Side-chain replacements in a nanobody against a topoisomerase zinc finger domain

The surface covered by the binder was a patch of short strands and loops, where aromatic and aliphatic side chains lay among lysines and an arginine. It belonged to a DNA topoisomerase type IA zinc finger domain-containing protein from Bacilli, and the sequence used may represent just one domain.

Target sequence: MIGTCPKCQHHIVDKGEFLGCDNYPECKFTLPKKWSGKTIPKKNIQELLEKGTTSEIKGFKSKKGKNFNAKLKIVENRVTFDFDK

Starting nanobody, 126 residues: EVQLVESGGGLVQAGDSLRLSCTASGRTIDDYNVAWFRQAPGKEREFVSVIYRDIGPDDYADSVRGRFSISADSAKNTVYLQMNSLKPEDTAVYYCAVVPKGVYVAKFFSEDYDHWGQGTQVTVSS

The predicted pose of the binder on its target:
């Protein structure tokens, strides 16, 4: 129920500490359940898998403990922070 | 391309300390999240520690938490793994690996990392 892998179109499944493709090891696509101190809402995971980008997600923590907001996007089959407006 | 060279390994006794170095060339280490993995004979490569840039706290495998610490020195383009209270089960080849900052990888998943060093041997005798 999580979604379709954007790299190989198999299924994204819960791997415990992270979400990953069930076509492993042929497909090594992964995405976070939690990143930078923030549990990623299921809505945003679904946006990412369906659209390749999310709306702005609030409440990430920098290494120095400051809050910041960002979108996530998929670039070259990897999930990345997107700081563009 | 970034190149990584590990150093600082050796033969030590249980309870000793060692500091490993992962020195980058070609690119600044500051553009990467840097992880240490280790591989004992006959075993799979396993996660040890990761230092992140600007995003989230550094992390450790449970088996080394409290004994190992990871740090960086940007001026020397180097990431360190300080290993205290070493045990025979810490015996392994230690590798550093990198991924660009801001890119997600599952920390346990060695196959997500882009570039690897050649490894340095740590042997801990009882």
């Amino acid at each position: 129920m999580i979604g379709t892998c954007p790299k190989c179109q198999h299924h994204i499944v819960d791997k415990g500490e992270f979400l990953g493709c069930d076509n492993y090891p042929e497909c090594k696509f992964t995405l976070p359940k939690k990143w930078s101190g923030k549990t990623i809402p299921k809505k945003n995971i679904q946006e990412l898998l369906e659209k390749g980008t999310t709306s702005e997600i609030k409440g990430f923590k920098s290494k120095k403990g400051k809050n910041f907001n960002a979108k996530l996007k998929i670039v070259e089959n990897r999930v990345t922070f997107d700081f563009d407006k | 391309e970034v190149q990584l060279v590990e150093s600082g390994g050796g033969l030590v006794q249980a309870g000793d300390s060692l500091r490993l170095s992962c020195t980058a060339s070609g690119r600044t280490i500051d553009d990467y999240n840097v992880a240490w993995f280790r591989q004992a004979p006959g075993k799979e490569r396993e996660f040890v520690s990761v230092i992140y840039r600007d995003i989230g706290p550094d992390d450790y495998a449970d088996s080394v938490r409290g004994r190992f610490s990871i740090s960086a020195d940007s001026a020397k383009n180097t990431v360190y793994l300080q290993m205290n209270s070493l045990k025979p089960e810490d015996t392994a080849v230690y590798y550093c690996a990198v991924v660009p900052k801001g890119v997600y990888v599952a920390k346990f998943f060695s196959e997500d990392y882009d570039h690897w060093g050649q490894g340095t041997q740590v042997t801990v005798s009882s």

Structures and outcomes were all computed, so each effect on binding is a prediction rather than a measurement. Residues are numbered sequentially along each chain, not by an antibody scheme.

The nanobody's CDR2 loop lay against the target's Ser36, Lys61, Lys63, Phe68 and Phe81. Its CDR3 loop reached from the target's Glu17, Phe18 and Tyr24 across Lys28 to Trp35, and onto the strand from Arg78 to Phe81. Each trial was compared with the baseline, the best design up to that point.

Trial 1 made R53P+G102N, and the variant's engagement with the target likely intensified. In CDR2, Arg53 had no lasting contact, and proline only brushed the target's Lys63. In CDR3, Asn102 kept the main-chain hydrogen bond that glycine had made with the target's Phe81. Both replacements restrict backbone freedom and may have steadied the loops, but neither was tested alone. The pair entered the baseline.

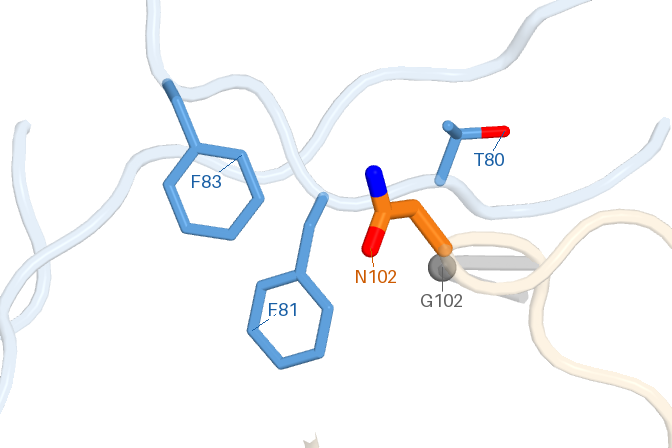
G102N beside the target's Thr80, Phe81 and Phe83, with the old side chain gray, the new one orange and target residues blue. The close-ups each come from a single predicted structure, whose polar contacts are dashed; a bond that most other predictions lack is treated as absent in the text.

Trial 2 made Y104T+F109W in CDR3. All told, this variant was predicted to bind far more weakly. Tyr104 had rested against the target's Thr30, Leu31, Pro32, Trp35 and Val79, with a main-chain hydrogen bond to Val79, while Phe109 had met the target's Phe18, Tyr24, Lys28 and Thr30. The variant could not be placed reliably, so its contacts were unknown and the responsible replacement unclear.

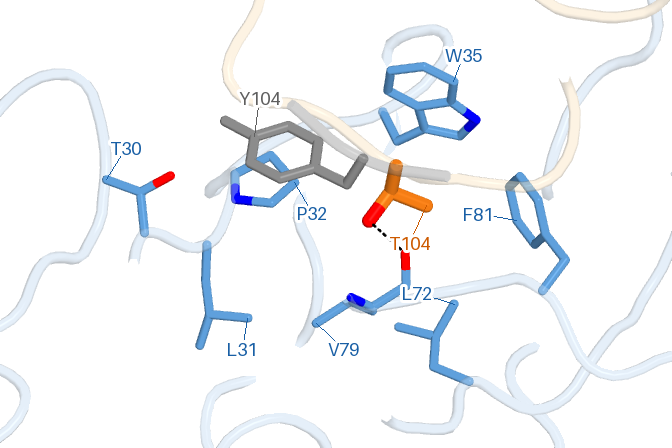
Y104T among target residues including Pro32, Trp35 and Val79.

Trial 3 made Y104I+E111Y, and predicted recognition of the target deteriorated sharply. Ile104 reached the target's Leu72 and Phe81 but gave up Thr30 and Leu31. Nearby in CDR3, Tyr111 still touched the target's Lys28 but could not keep glutamate's salt bridge to it. The binder's Ala106 and Phe109 also lost contacts, which new ones in CDR2 evidently did not offset.

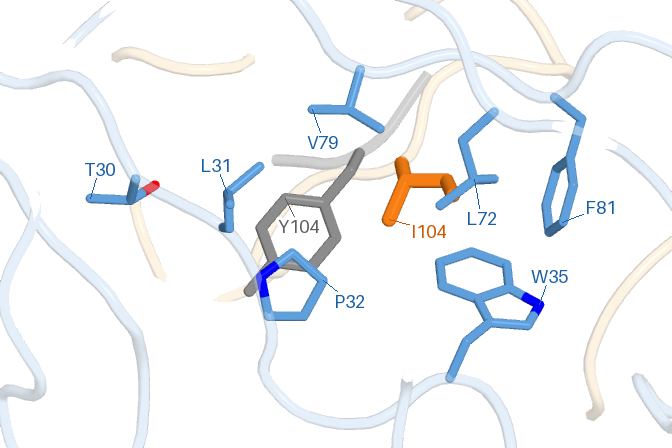
Y104I with the target's Thr30, Leu31, Pro32, Trp35, Leu72, Val79 and Phe81.

Trial 4 made Y104R alone, and engagement likely faded greatly. Arginine kept the main-chain bond to the target's Val79 and lay against Trp35 and Phe81, but left Thr30, Leu31 and Pro32. The binder's Ala106 and Phe109 again lost contacts. A flexible, charged chain was probably a poor substitute for a flat ring in this largely nonpolar pocket.

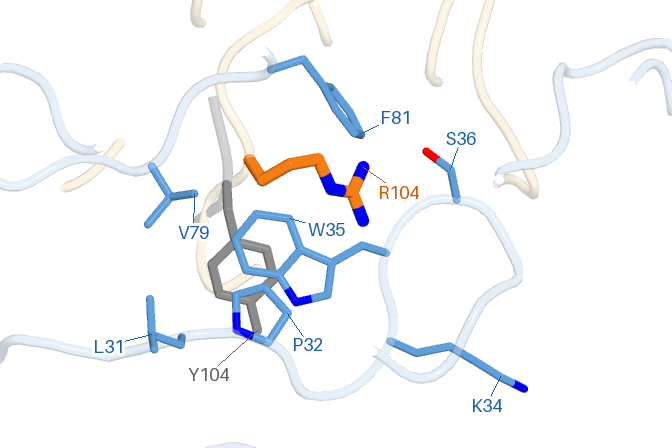
Y104R near the target's Leu31, Pro32, Trp35, Val79 and Phe81.

Trial 5 made D112G in CDR3. Overall, the variant was expected to bind more strongly. Asp112 had formed a hydrogen bond involving the backbone with the target's Arg78, whereas glycine merely grazed that residue. The contacts did not explain the gain, although glycine may have eased strain in the loop. D112G was carried forward.

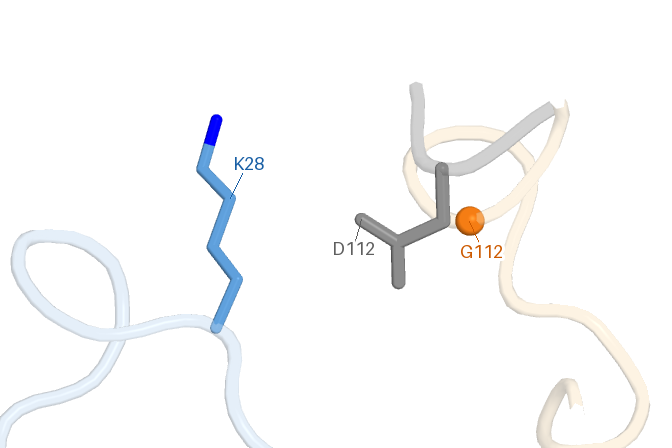
D112G with the target's Lys28.

Trial 6 made P53D+N102S, and modelled recognition deteriorated sharply. Asp53, like proline, scarcely met the target's Lys63. Ser102 preserved the main-chain bond to the target's Phe81 but lost asparagine's packing against it, and the binder's Ile55 parted from the target's Trp35. Reduced packing, loss of proline's rigidity, or both could have been responsible.

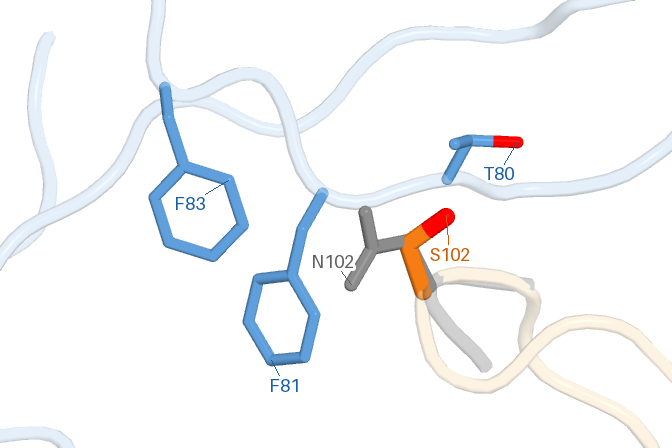
N102S beside the target's Thr80, Phe81 and Phe83.

Trial 7 made Y52E+Y104I, and engagement likely fell a long way. In CDR2, Glu52 retained tyrosine's backbone hydrogen bond with the target's Lys63. Ile104 again traded the target's Thr30 and Leu31 for Leu72 and Phe81, while the binder's Ile55 left the target's Trp35 and Ser36. Both isoleucine variants had now fared badly, suggesting that nonpolar character was not enough at 104, though each carried a second replacement.

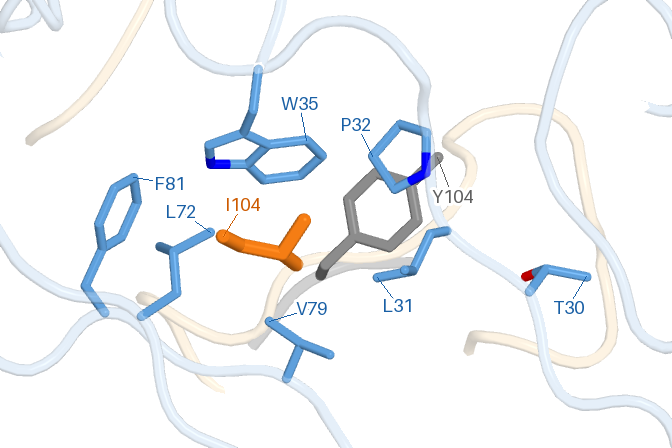
Y104I amid the target's Thr30, Leu31, Trp35, Leu72 and Phe81.

Trial 8 made I55P+Y104F. All told, the variant was computed to bind far more weakly. Phe104 kept all of tyrosine's contacts and added the target's Phe18. In CDR2, Pro55 touched the target's Ser62 and Phe68 but abandoned Trp35, Ser36 and Phe81, and the binder's Asp54 lost its main-chain bond to the target's Lys63. This pointed toward proline distorting the loop, although a role for the missing tyrosine hydroxyl could not be excluded.

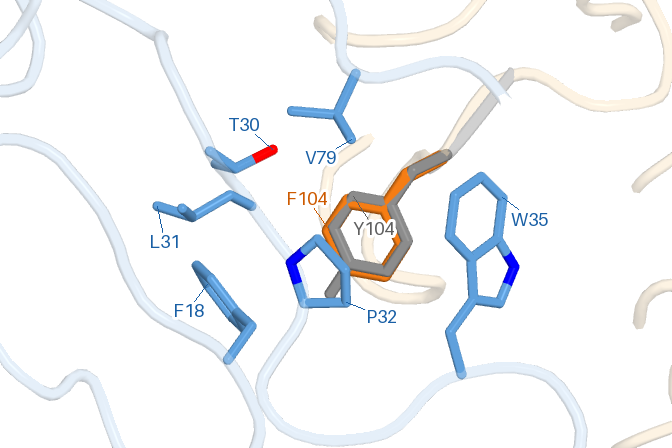
Y104F with the target's Phe18, Thr30, Leu31, Pro32, Trp35 and Val79.

Trial 9 made A106T+F109L in CDR3, and recognition was predicted to continue about unaltered. Thr106 stayed against the target's Phe18 and hydrogen-bonded to Thr30, which alanine had only touched. Leu109 exchanged the target's Tyr24, Lys28 and Thr30 for Phe18, and the binder's Glu111 lost its salt bridge. Gains and losses may have cancelled, and the baseline stood.

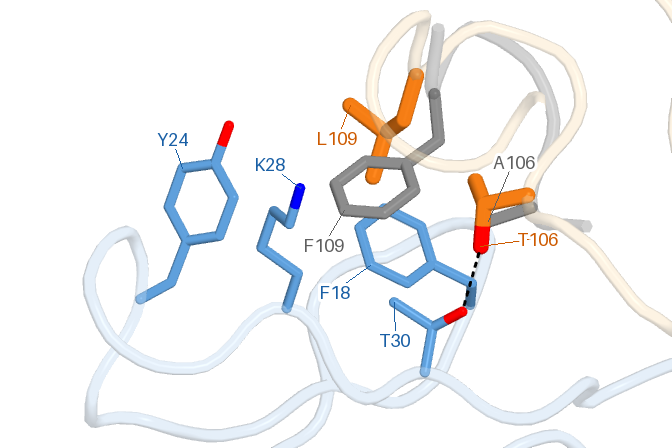
F109L and A106T near the target's Phe18, Tyr24, Lys28 and Thr30.

Trial 10 made Y104T+K107L, and engagement likely faded greatly. Lys107 in CDR3 had only skimmed the target's Phe18, whereas Tyr104 had occupied the pocket. No dependable binding arrangement emerged. The same had happened with threonine in trial 2, making this small, branched residue the likelier cause.

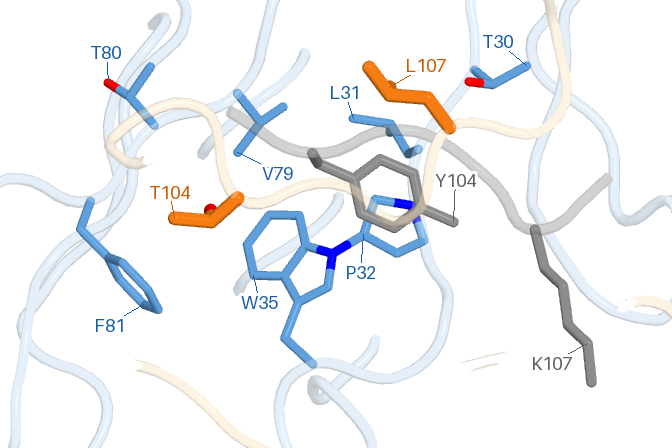
Y104T and K107L with target residues including Pro32, Trp35, Val79 and Phe81.

Trial 11 made Y104N alone. On the whole, predicted binding was far weaker. Asparagine kept the main-chain bond to the target's Val79 and touched Pro32 and Trp35, but no longer packed against Thr30, Leu31 or Val79. A short, polar amide presumably left much of the pocket unfilled.

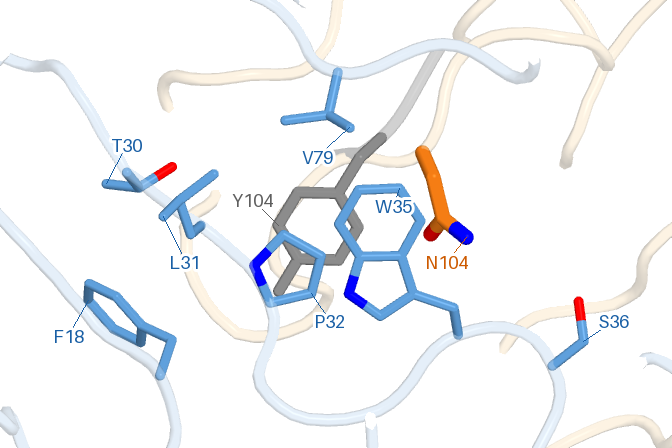
Y104N among the target's Thr30, Leu31, Pro32, Trp35 and Val79.

Trial 12 made P53Q+D58E in CDR2, and recognition was expected to deteriorate. Gln53 remained at the fringe of the target's Lys63, and Glu58 preserved aspartate's salt bridge to that lysine. The contacts offered no explanation, but this was another decline that accompanied removal of Pro53.

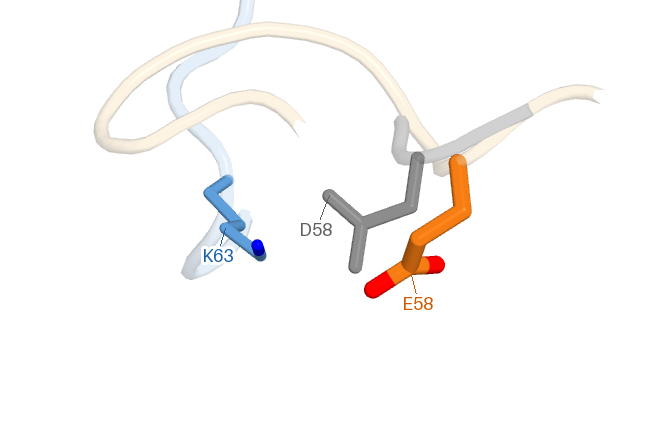
D58E with the target's Lys63.

Trial 13 made A106P+F108D in CDR3, and engagement likely intensified. Pro106 lay against the target's Phe18 and Thr30, as alanine had. Phe108 had touched the target's Glu17, while aspartate made no persistent contact. Proline may have stiffened the loop, or an acid may have suited an exposed position near this lysine-rich target, but the effects were not separated. Both replacements joined the baseline.

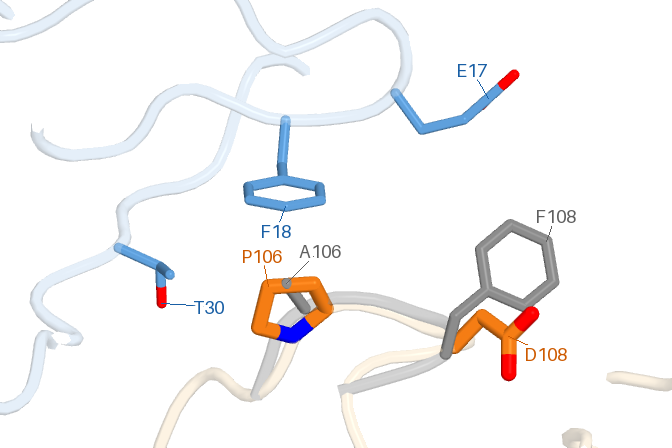
A106P and F108D near the target's Glu17, Phe18 and Thr30.

Trial 14 made K101R+S110P. All told, the variant was modelled to bind about as before. Neither CDR3 position held onto the target before or after, which probably explained the tolerance. Neither replacement was kept.

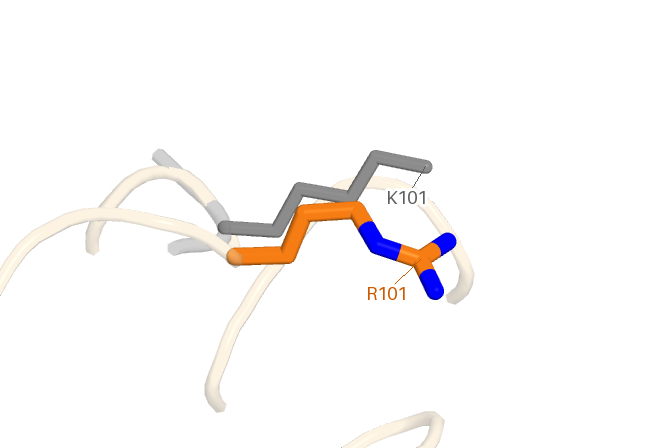
K101R, with no target residue close enough to be drawn.

Trial 15 made I55S+E111N, and predicted recognition deteriorated. Ile55 had leaned on the target's Trp35 and Phe81, whereas the small, polar serine met only Phe68. Asn111 kept a hydrogen bond to the target's Tyr24 but, being neutral, lost the salt bridge to Lys28. Either loss could have mattered.

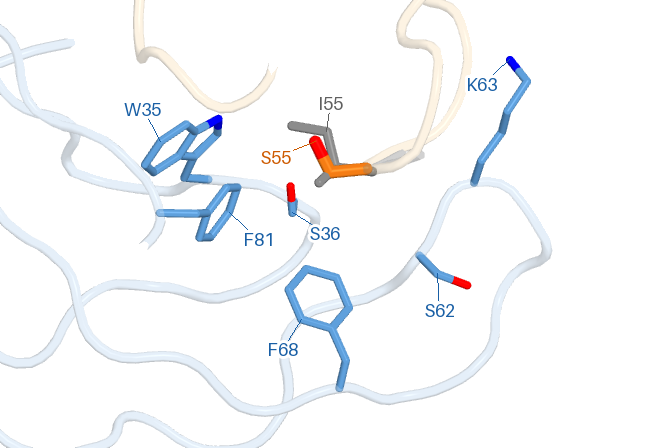
I55S with target residues including Trp35, Phe68 and Phe81.

Trial 16 made Y104G alone, and engagement likely dropped steeply. Glycine kept only the main-chain bond to the target's Val79, and contacts in CDR2 rearranged. That bond had also survived with arginine and asparagine, so the tyrosine side chain appeared to supply what these variants lacked.

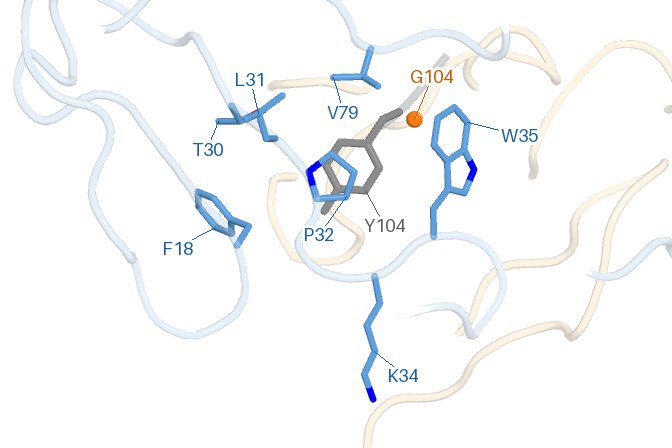
Y104G amid the target's Thr30, Leu31, Pro32, Trp35 and Val79.

Trial 17 made Y52R+F109Y. Overall, the variant was predicted to bind much like the baseline. Arg52 kept the backbone hydrogen bond with the target's Lys63. Tyr109 stayed against the target's Tyr24 and Thr30, added Phe18, and hydrogen-bonded to the backbone of Lys28 instead of packing against that residue. The added hydrogen bond brought no net gain in this pair, which was not kept.

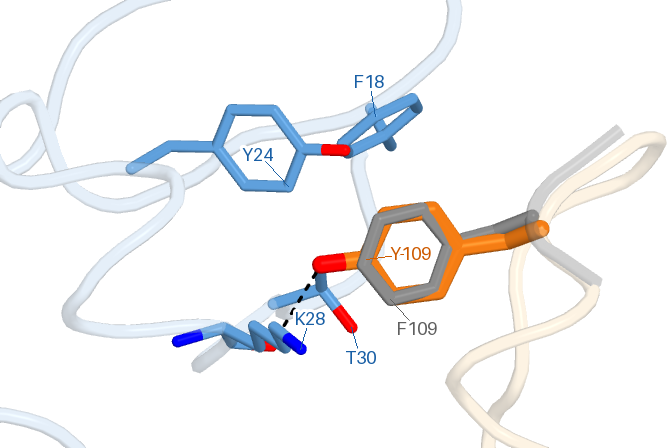
F109Y with the target's Phe18, Tyr24, Lys28 and Thr30.

The best design was therefore that of trial 13, carrying R53P+G102N+A106P+F108D+D112G. It was predicted to bind far better than the starting nanobody, and its interface was modelled with confidence.

Final sequence: EVQLVESGGGLVQAGDSLRLSCTASGRTIDDYNVAWFRQAPGKEREFVSVIYPDIGPDDYADSVRGRFSISADSAKNTVYLQMNSLKPEDTAVYYCAVVPKNVYVPKDFSEGYDHWGQGTQVTVSS

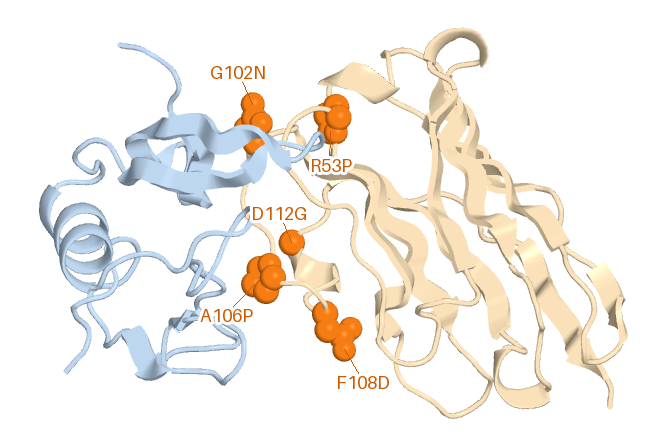
The final complex, with the target pale blue, the binder pale orange and side chains that differ from the start shown as orange spheres.

Above all, the predictions favored tyrosine at binder position 104, filling the pocket formed by the target's Thr30, Leu31, Pro32, Trp35 and Val79. Arginine, asparagine and glycine there were each very costly alone. Threonine, isoleucine and phenylalanine fared badly in pairs, with the case against phenylalanine the least clear. On the evidence of paired replacements, the predictions also favored nonpolar Ile55, rather than proline or serine, against the target's Trp35 and Phe81, along with Asn102 beside Phe81 and acidic Glu111 facing the target's Lys28 and Tyr24.

The preferred design retained main-chain bonds to the target's Lys61, Lys63, Val79 and Phe81, and salt bridges from the binder's Asp58 and Asp114 to the target's Lys63 and Arg78, respectively. Binder positions 101, 109 and 110 seemed more forgiving. Around this core, the predictions favored Gly112 and, as members of pairs, Pro53, Pro106 and Asp108. These added little new contact, suggesting that this target rewarded well-shaped loops as long as its aromatic pocket stayed filled.